The target is region 4 of a Streptomyces sigma-70 factor: MPDHTHTASASASASANSYETWEALQPITRPGEVPITTPIAWMENRRGDHSLALLLCRNDPHRHGPTDALACLALGEAIRTELGHYRGSLVHDARRRGASWQQIADALDTDVPTVQQLLRDWADGQHRLYQAEPVTGRLGLSTAEHQAVLALIPDH

The starting design is a 79-residue minibinder: MTVKEELLRNFKMVIDAGALHPEFAAELIKEGYEILVEKGASEEVIRLFIKVQYNDHKKYKEVKEDPEVKRLKKKYLEN

Modelled complex:
Amino acid sequence: MPDHTHTASASASASANSYETWEALQPITRPGEVPITTPIAWMENRRGDHSLALLLCRNDPHRHGPTDALACLALGEAIRTELGHYRGSLVHDARRRGASWQQIADALDTDVPTVQQLLRDWADGQHRLYQAEPVTGRLGLSTAEHQAVLALIPDH
Amino acid sequence: MTVKEELLRNFKMVIDAGALHPEFAAELIKEGYEILVEKGASEEVIRLFIKVQYNDHKKYKEVKEDPEVKRLKKKYLEN
Repeated sequence: MPDHTHTASASASASANSYETWEALQPITRPGEVPITTPIAWMENRRGDHSLALLLCRNDPHRHGPTDALACLALGEAIRTELGHYRGSLVHDARRRGASWQQIADALDTDVPTVQQLLRDWADGQHRLYQAEPVTGRLGLSTAEHQAVLALIPDH
Repeated sequence: MTVKEELLRNFKMVIDAGALHPEFAAELIKEGYEILVEKGASEEVIRLFIKVQYNDHKKYKEVKEDPEVKRLKKKYLEN
């Protein structure tokens, strides 16, 4: 019988975002169970497998409980949250490329103040990365770069 | 959010692109590495980038067999 109690768990902590860790997580029934760097495509593929099981595996007694439905919900919430985290950097990219605030608000089906807050939050995070030098090196936004991004926002 | 979490989120778009387009995963790793070097990222940040990207994409033939990705793995993950 294979030995599954060895250092793989300690190794998994050091490589929590690895493919092996993702393949070993079964089932996902809470969004927080998804490792932070798991690709959205992997989440959607697994969500799709669970969704398909709800329709096509009704005769499999191992699939009669609520797990497939819970997994669809949890993976859907994980995907929604992860896409939400991309919005700030994309607002910045859109502004740099000439989009108006209203065009960006329309793209997100929201209002201009919300879009501007997304940009502020992103810029603040990027400045925190810069402030973590020497750990990060010169990544993120320097003080001057941070202020330049904030200056894109009226009355910042 | 912690500094590490913000770093991992900066890496996440590259990870997502590679998962959608495995044929470009090795090139995305190499471009990301070059950008980090050009920006003056610390060795710790570069090591984390290579670790995360390789571990998530190592199953793809294009990544496993790419000579430069192998060099980066050896330099940053095997010291």

The binder lays its first helix across the target. One end rests by the target's Gln126, Arg128, Leu129 and Ala132, while the middle and far end meet target residues Ile36 to Ile40, Glu82, His85 and Tyr86. The binder's third helix and the loop before it add contacts around the target's Thr136, Thr37 and Tyr19.

Every structure and binding outcome here is a computer prediction, with nothing measured in the lab. Each trial changes the best design so far, called the baseline, and is compared with it.

Trial 1 is Asn10→Lys/Lys39→Pro, and this variant is predicted to engage the target far less strongly than the baseline. The binder's Asn10, in the first helix, hydrogen-bonds to the target's Gln126, while Lys39, in the second, only grazes the target's Arg138 and Leu139. The variant has no reliably modelled placement. Losing the amide could matter, as could putting proline in a helix, but the two effects can't be separated.

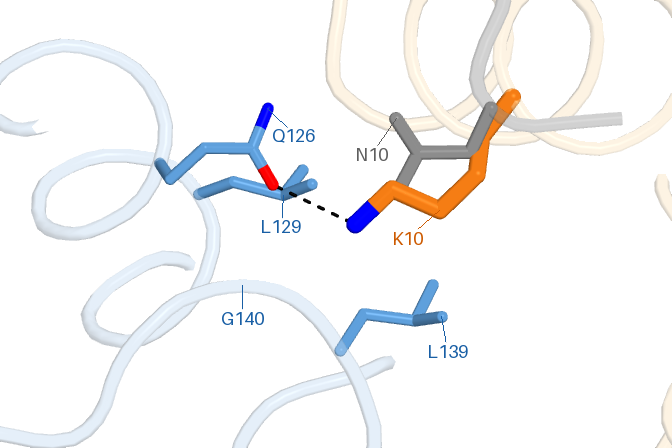
Asn10→Lys beside the target's Gln126 and Leu129, with the old side chain gray, the new one orange and target residues blue. Throughout, dashed lines are the polar contacts of just the one model drawn; the text counts only contacts that most of the models share.

Trial 2 makes Asp16→Ile/Glu44→Phe, and the predicted consequence is greatly weakened binding. The binder's Asp16, in the first helix, hydrogen-bonds to the target's Tyr86 and the backbone of Ile40. Glu44, in the third helix, just brushes the target's Val135. Again no dependable complex emerges. Isoleucine's side chain cannot form hydrogen bonds, which makes it the likelier culprit, though not a proven one.

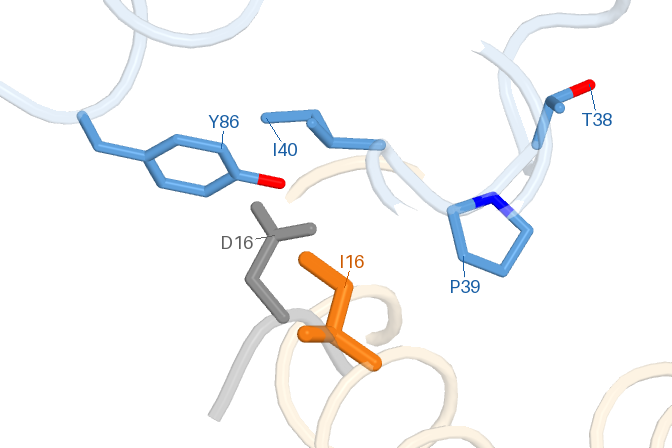
Asp16→Ile near the target's Pro39, Ile40 and Tyr86.

In trial 3, Lys12→Trp/Lys59→Met, the binder's modelled hold is much weaker. Its Lys12 lies against the target's Thr37 and Tyr86, hydrogen-bonds to the Thr38 backbone and forms a salt bridge with Glu82. Lys59, in the binder's third helix, rests on the target's Tyr19. The variant's position is too uncertain to read contacts from. A bulky, neutral ring seems a poor substitute for lysine beside an acid, although Met59 may share the blame.

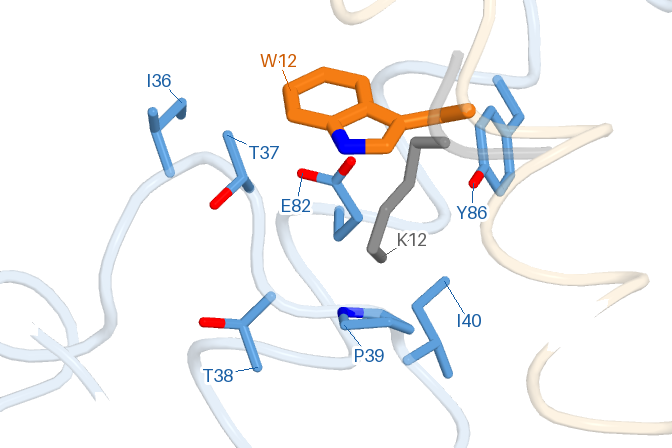
Lys12→Trp among the target's Thr37, Thr38, Glu82 and Tyr86.

Trial 4, Asp56→Ile, is a predicted improvement on the baseline. In the binder's third helix, Asp56 hovers near the target's Pro39 and Trp42 with hardly any contact. Isoleucine settles against both, and the binder's Asp16 now also leans on the target's Tyr86. These nonpolar rings probably suit a hydrocarbon side chain better than a charge that prefers water. Ile56 is carried forward.

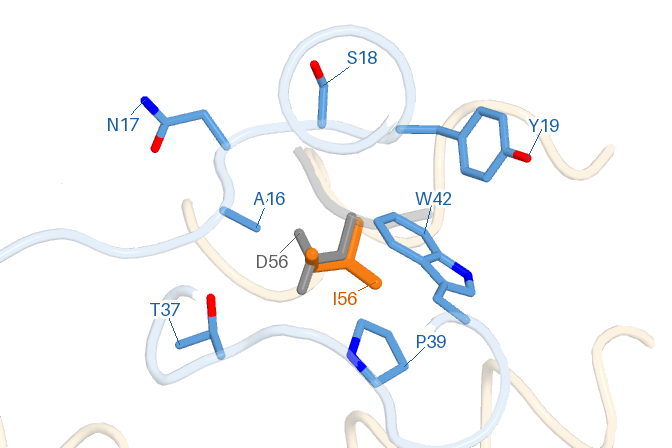
Asp56→Ile beside the target's Thr37, Pro39 and Trp42.

The Glu6→Asp variant of trial 5 is expected to bind about as strongly as the baseline. The shorter acid, early in the first helix, still touches the target's Leu129 but gives up the salt bridge to Arg128. Elsewhere, the binder's Leu20 meets the target's Ala41. The bridge appears to be worth little, perhaps because water competes for both charges. Glu6 stays.

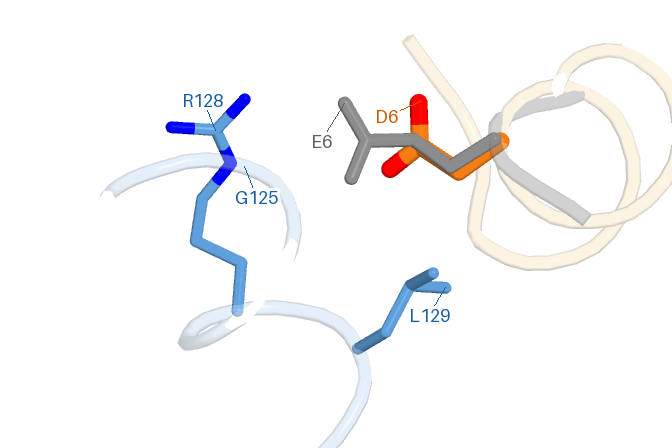
Glu6→Asp near the target's Gly125, Arg128 and Leu129.

Trial 6 brings Met13→Gly, which strengthens predicted binding. Met13, midway along the first helix, sits against the target's Tyr86 and Leu90, whereas glycine scarcely reaches Tyr86. The binder's Leu20 gains contact with the target's Ala41, and its Lys12 comes off the target's Thr37. Glycine usually destabilizes helices, and these contacts don't explain the gain, though less bulk may let the helix seat more comfortably. Gly13 joins the baseline.

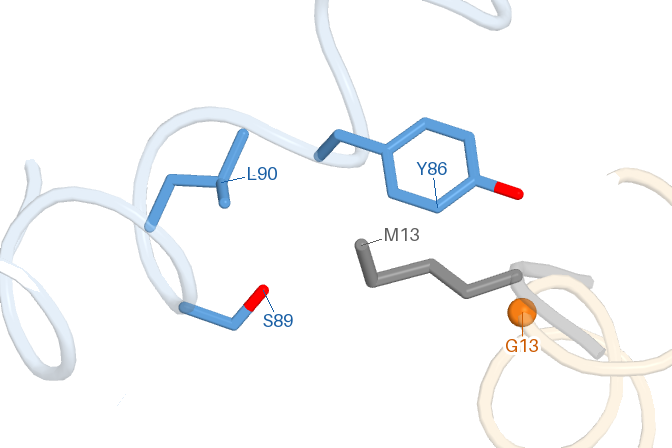
Met13→Gly facing the target's Tyr86, Ser89 and Leu90.

With Leu7→Phe in trial 7, the binder's computed hold is far weaker. In this baseline Leu7, in the first helix, only skims the target's Leu129 and Leu139. Phenylalanine presses against the target's Thr136 and Leu139, and the binder's Lys12 returns to the target's Thr37. The added contact doesn't account for the loss, but a rigid ring may fit this space poorly. Leu7 is retained.

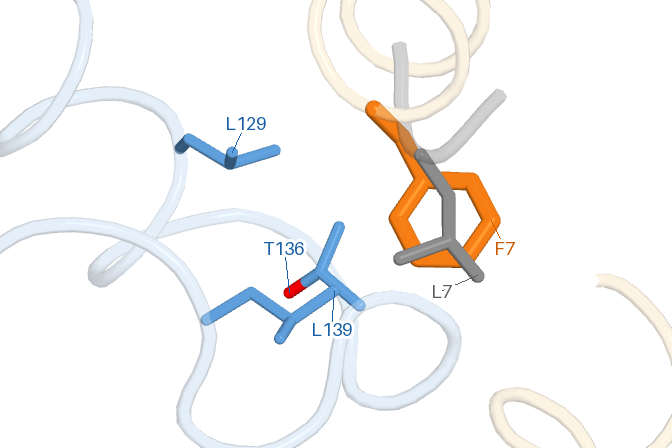
Leu7→Phe among the target's Leu129, Thr136 and Leu139.

Trial 8, Asn10→Gln, is a predicted step back from the baseline. Both amides hydrogen-bond to the target's Gln126, so the contacts offer no explanation. Glutamine is longer and more flexible, and may pay more to hold the same bond in place. Asn10 remains.

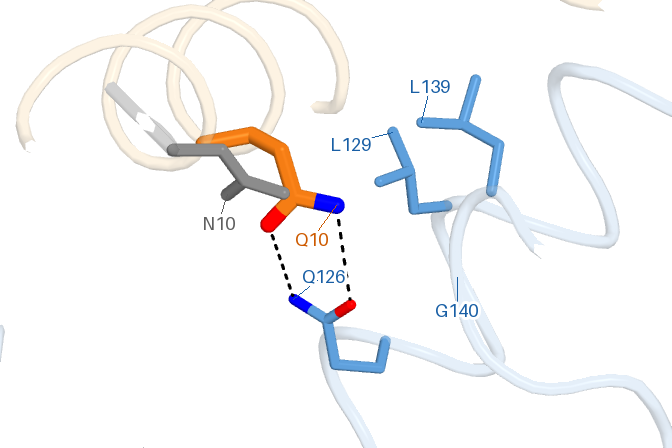
Asn10→Gln beside the target's Gln126 and Leu129.

The Val3→Ile/His57→Leu variant of trial 9 engages the target more strongly in the model. At the start of the first helix, Val3 touches the target's Ala132, and isoleucine extends to Leu129 too. Neither residue at binder position 57, in the third helix, makes lasting contact. Nearby, however, the binder's Lys59 now lies against the target's Trp42, and its Tyr60 hydrogen-bonds to that same residue. The binder's Lys12 also regains the target's Thr37. Either change could be responsible, and both are carried forward.

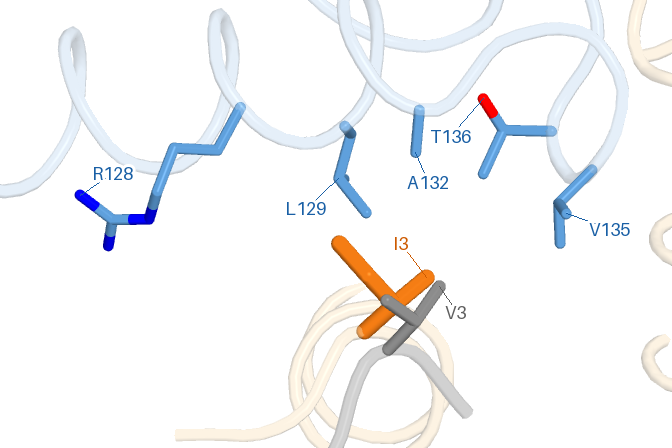
Val3→Ile near the target's Leu129 and Ala132.

Trial 10 tries Ala41→Trp, and predicted binding weakens. Ala41 sits in the loop between the binder's second and third helices, at the fringe of the interface. Tryptophan covers the target's Arg138 and Leu139 and hydrogen-bonds to the Arg138 backbone. But the binder's Lys39 loses the baseline's links to the target's Gly140 backbone and Glu145, and its Leu7 slides from the target's Leu129 to Leu139. The large ring seems to displace its neighbors, and Ala41 stays.

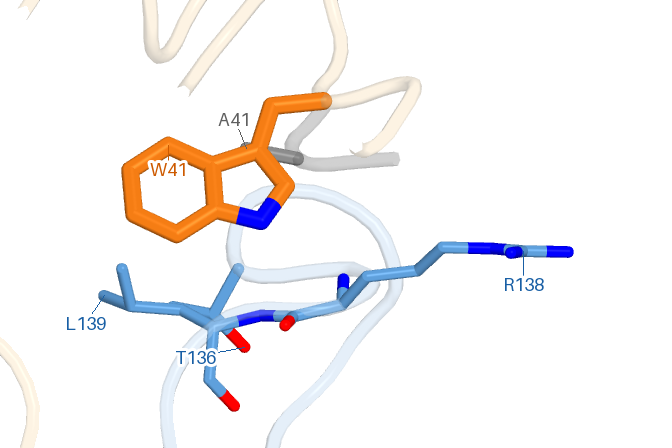
Ala41→Trp beside the target's Thr136, Arg138 and Leu139.

In trial 11, Leu7→Phe/Glu44→Tyr, the modelled hold is weaker. Phe7 keeps leucine's contact with the target's Leu129 and adds Thr136 and Leu139, while Tyr44, like glutamate, only brushes the target's Val135. Meanwhile the binder's Glu6 leaves the target's Leu129, and its Gly40 and Ser42 lose hydrogen bonds to the target backbone at Arg138 and Val135. The result agrees with the earlier Phe7 trial, though Tyr44 could contribute. Neither is kept.

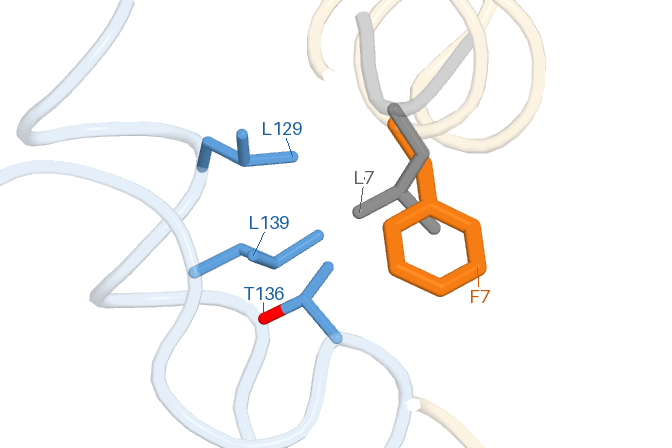
Leu7→Phe against the target's Leu129, Thr136 and Leu139.

Trial 12, Lys39→Arg, is predicted to be about level with the baseline. Arginine reproduces both the hydrogen bond to the target's Gly140 backbone and the salt bridge to Glu145, although the binder's Ser42 no longer nestles against the target's Thr136. Either long, positive side chain seems able to do this job, and Lys39 stays.

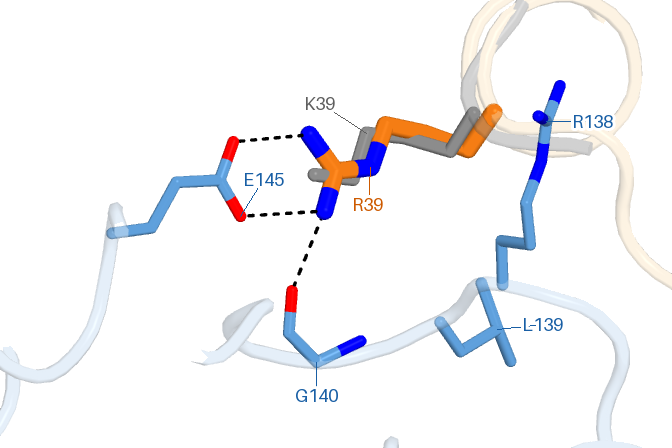
Lys39→Arg near the target's Gly140 and Glu145.

The Lys4→Tyr/Ser42→Ala variant of trial 13 is computed to bind about as well as the baseline. Lys4, in the first helix, has no regular partner, but tyrosine hydrogen-bonds to the target's Ser15. In the loop, alanine gives up serine's hydrogen bonds to the target's Val135 and Thr136. The binder's Leu36 and Ala41 pick up the target's Leu139, while its Lys39 loses the salt bridge and its Gly40 the backbone bond. Gains and losses may cancel, and the baseline stands.

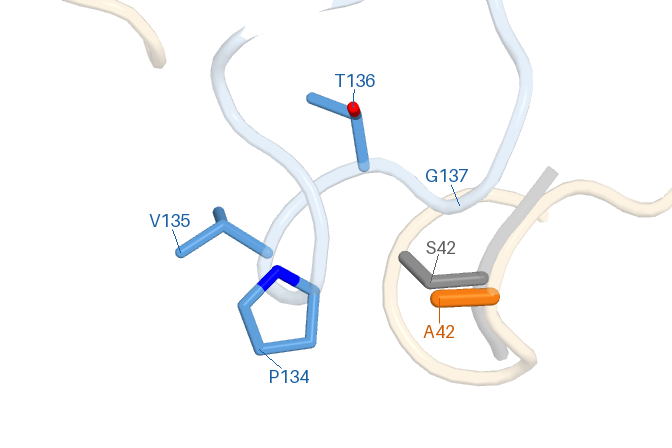
Ser42→Ala beside the target's Val135, Thr136 and Gly137.

Trial 14 makes Ile3→Glu, with weakened binding as the predicted result. Glutamate still touches the target's Ala132 but not Leu129. The binder's Glu6 and Leu7 also come off that leucine, with Leu7 moving to the target's Leu139, and the binder's Gly40 loses its bond to the target's Arg138. A charge on this nonpolar patch probably unsettles the whole end of the helix. Ile3 is retained.

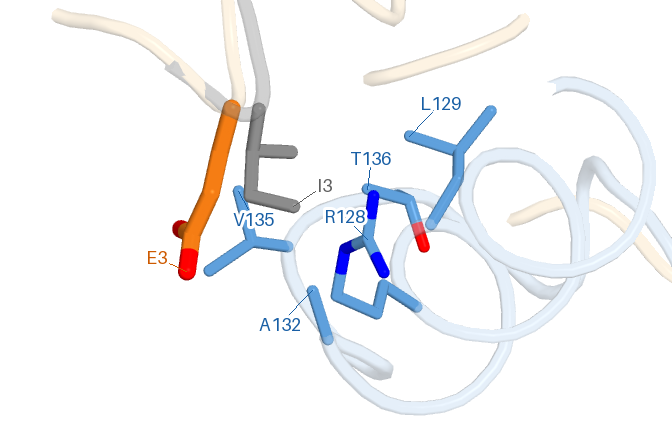
Ile3→Glu near the target's Leu129 and Ala132.

In trial 15, Glu5→Ile/Glu6→Asp, the binder's predicted hold is essentially unchanged. Ile5 rests on the target's Ile36, as glutamate did. Asp6 keeps contact with the target's Leu129 but drops Gly125 and the Arg128 salt bridge. That bridge again looks dispensable, and a greasier position 5 brings no evident benefit. Both glutamates stay.

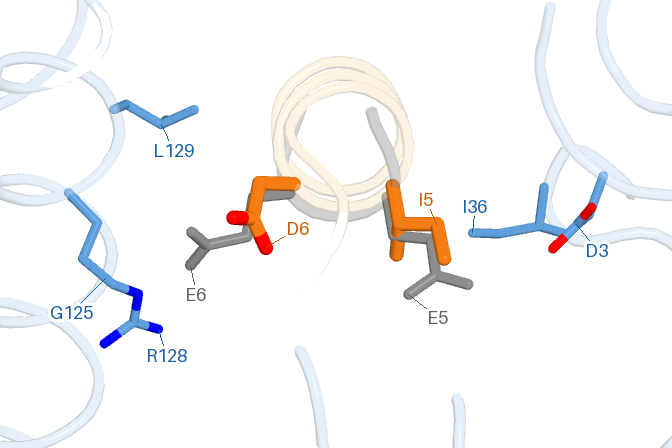
Glu5→Ile and Glu6→Asp with the target's Ile36, Gly125, Arg128 and Leu129.

Trial 16, Asn10→Thr/Ala41→Lys, is a large predicted regression. Threonine loses the hydrogen bond to the target's Gln126. Lys41 reaches the target's Leu139 and Arg138 backbone, much as tryptophan did, and again the binder's Lys39 parts from the target's Gly140 and Glu145. The binder's Glu6 also leaves the target's Leu129. Both changes are plausible causes, and neither is kept.

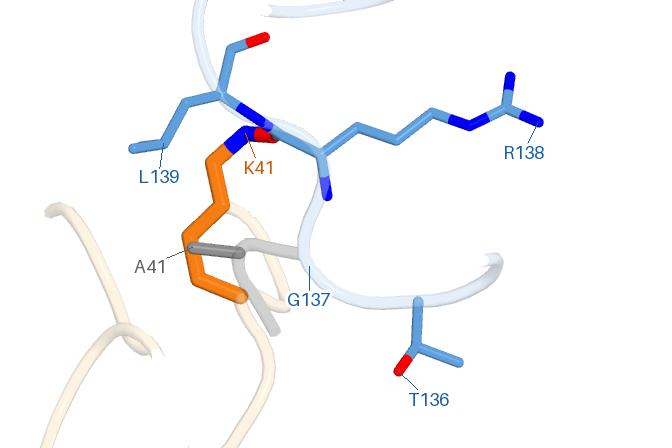
Ala41→Lys beside the target's Gly137, Arg138 and Leu139.

The Leu7→Asn/Leu48→Val variant of trial 17 is predicted to engage the target far less strongly. Asn7 trades the target's Leu129 for Leu139, which the binder's Phe11 and Val45 now touch too. The binder's Glu6 loses its salt bridge, and its Gly40 and Ser42 lose their bonds to the target's Arg138 and Val135. Position 48, in the third helix, stays clear of the target. A polar residue may be ill suited to this leucine-lined spot, or Val48 may disturb the binder's own packing. The baseline stands.

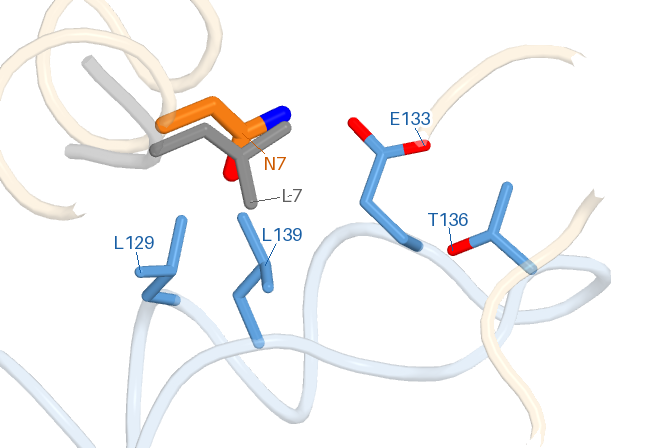
Leu7→Asn among the target's Leu129, Thr136 and Leu139.

Trial 18 is Asp16→Gln, and modelled binding weakens. Glutamine keeps the hydrogen bonds to the target's Ile40 and Tyr86, adds one to Glu82 and touches Pro39. The binder's Lys12 and Leu36 gain contact with the target's Glu82 and Leu139, respectively. Yet Lys12's backbone loses its bond to the target's Tyr86, the binder's Ile15 leaves the target's Thr37, and the binder's Lys39 lets go of the target's Gly140. The short acid probably fits this polar cluster better, and Asp16 stays.

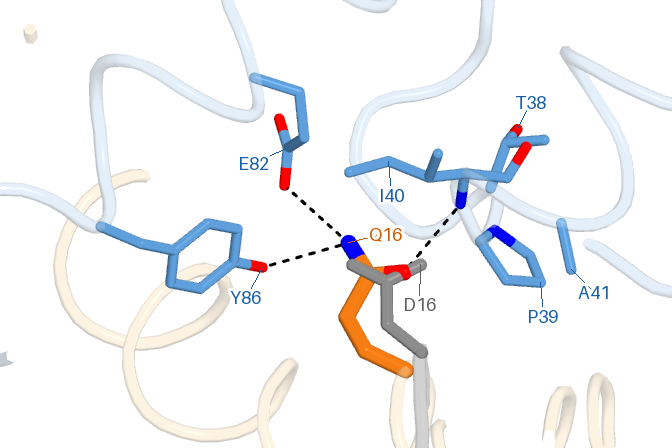
Asp16→Gln among the target's Pro39, Ile40, Glu82 and Tyr86.

In trial 19, Ile3→Val, the predicted hold is about the same. Valine keeps the target's Ala132 and gives up Leu129, so that extra reach seems to matter little. This points to His57→Leu as the more useful change in trial 9, perhaps through its effect on the third helix. The baseline keeps Ile3.

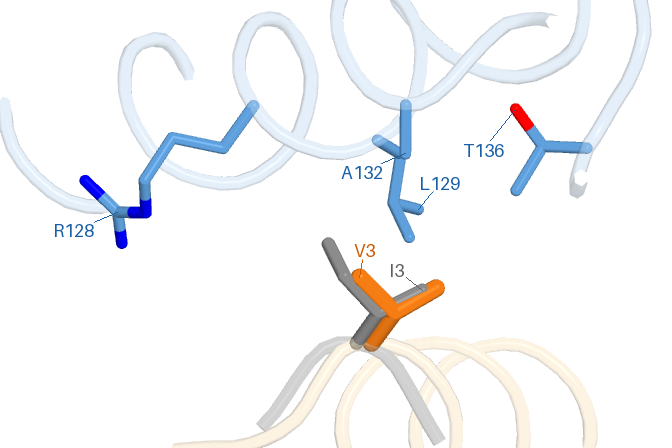
Ile3→Val beside the target's Leu129 and Ala132.

The best design overall is the one from trial 9, carrying Val3→Ile/Met13→Gly/Asp56→Ile/His57→Leu. It has a confidently modelled interface and is predicted to bind far better than the starting design.

Its sequence is: MTIKEELLRNFKGVIDAGALHPEFAAELIKEGYEILVEKGASEEVIRLFIKVQYNILKKYKEVKEDPEVKRLKKKYLEN

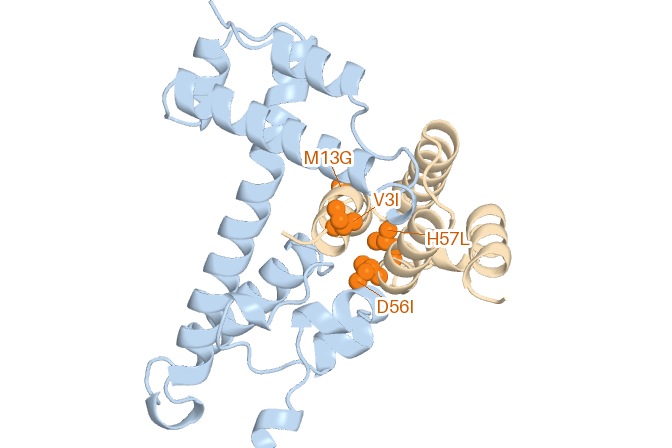
The final complex, with the target pale blue, the binder pale orange and the side chains that differ from the start as orange spheres.

For this target, the predictions favor a first helix with closely fitted polar residues: Asn10 for the target's Gln126, Asp16 for its Ile40 backbone and Tyr86, and probably Lys12 for its Glu82 and Thr38 backbone. They also favor glycine over methionine at binder position 13, valine or isoleucine at 3, and leucine at 7, by the target's Leu129.

Beyond that helix, they favor isoleucine at binder position 56 against the target's Pro39 and Trp42, and apparently leucine at 57, even without direct contact. Lysine or arginine at 39 suits the target's Glu145, with a small residue close by at 41. Binder positions 5 and 6 look more forgiving.

The predictions argue against an acid at binder position 3 or 56, phenylalanine at 7, bulk at 41, and glutamine at 10 or 16. Several of these add contacts and still lower predicted binding, so a new contact is best judged alongside what its neighbors lose.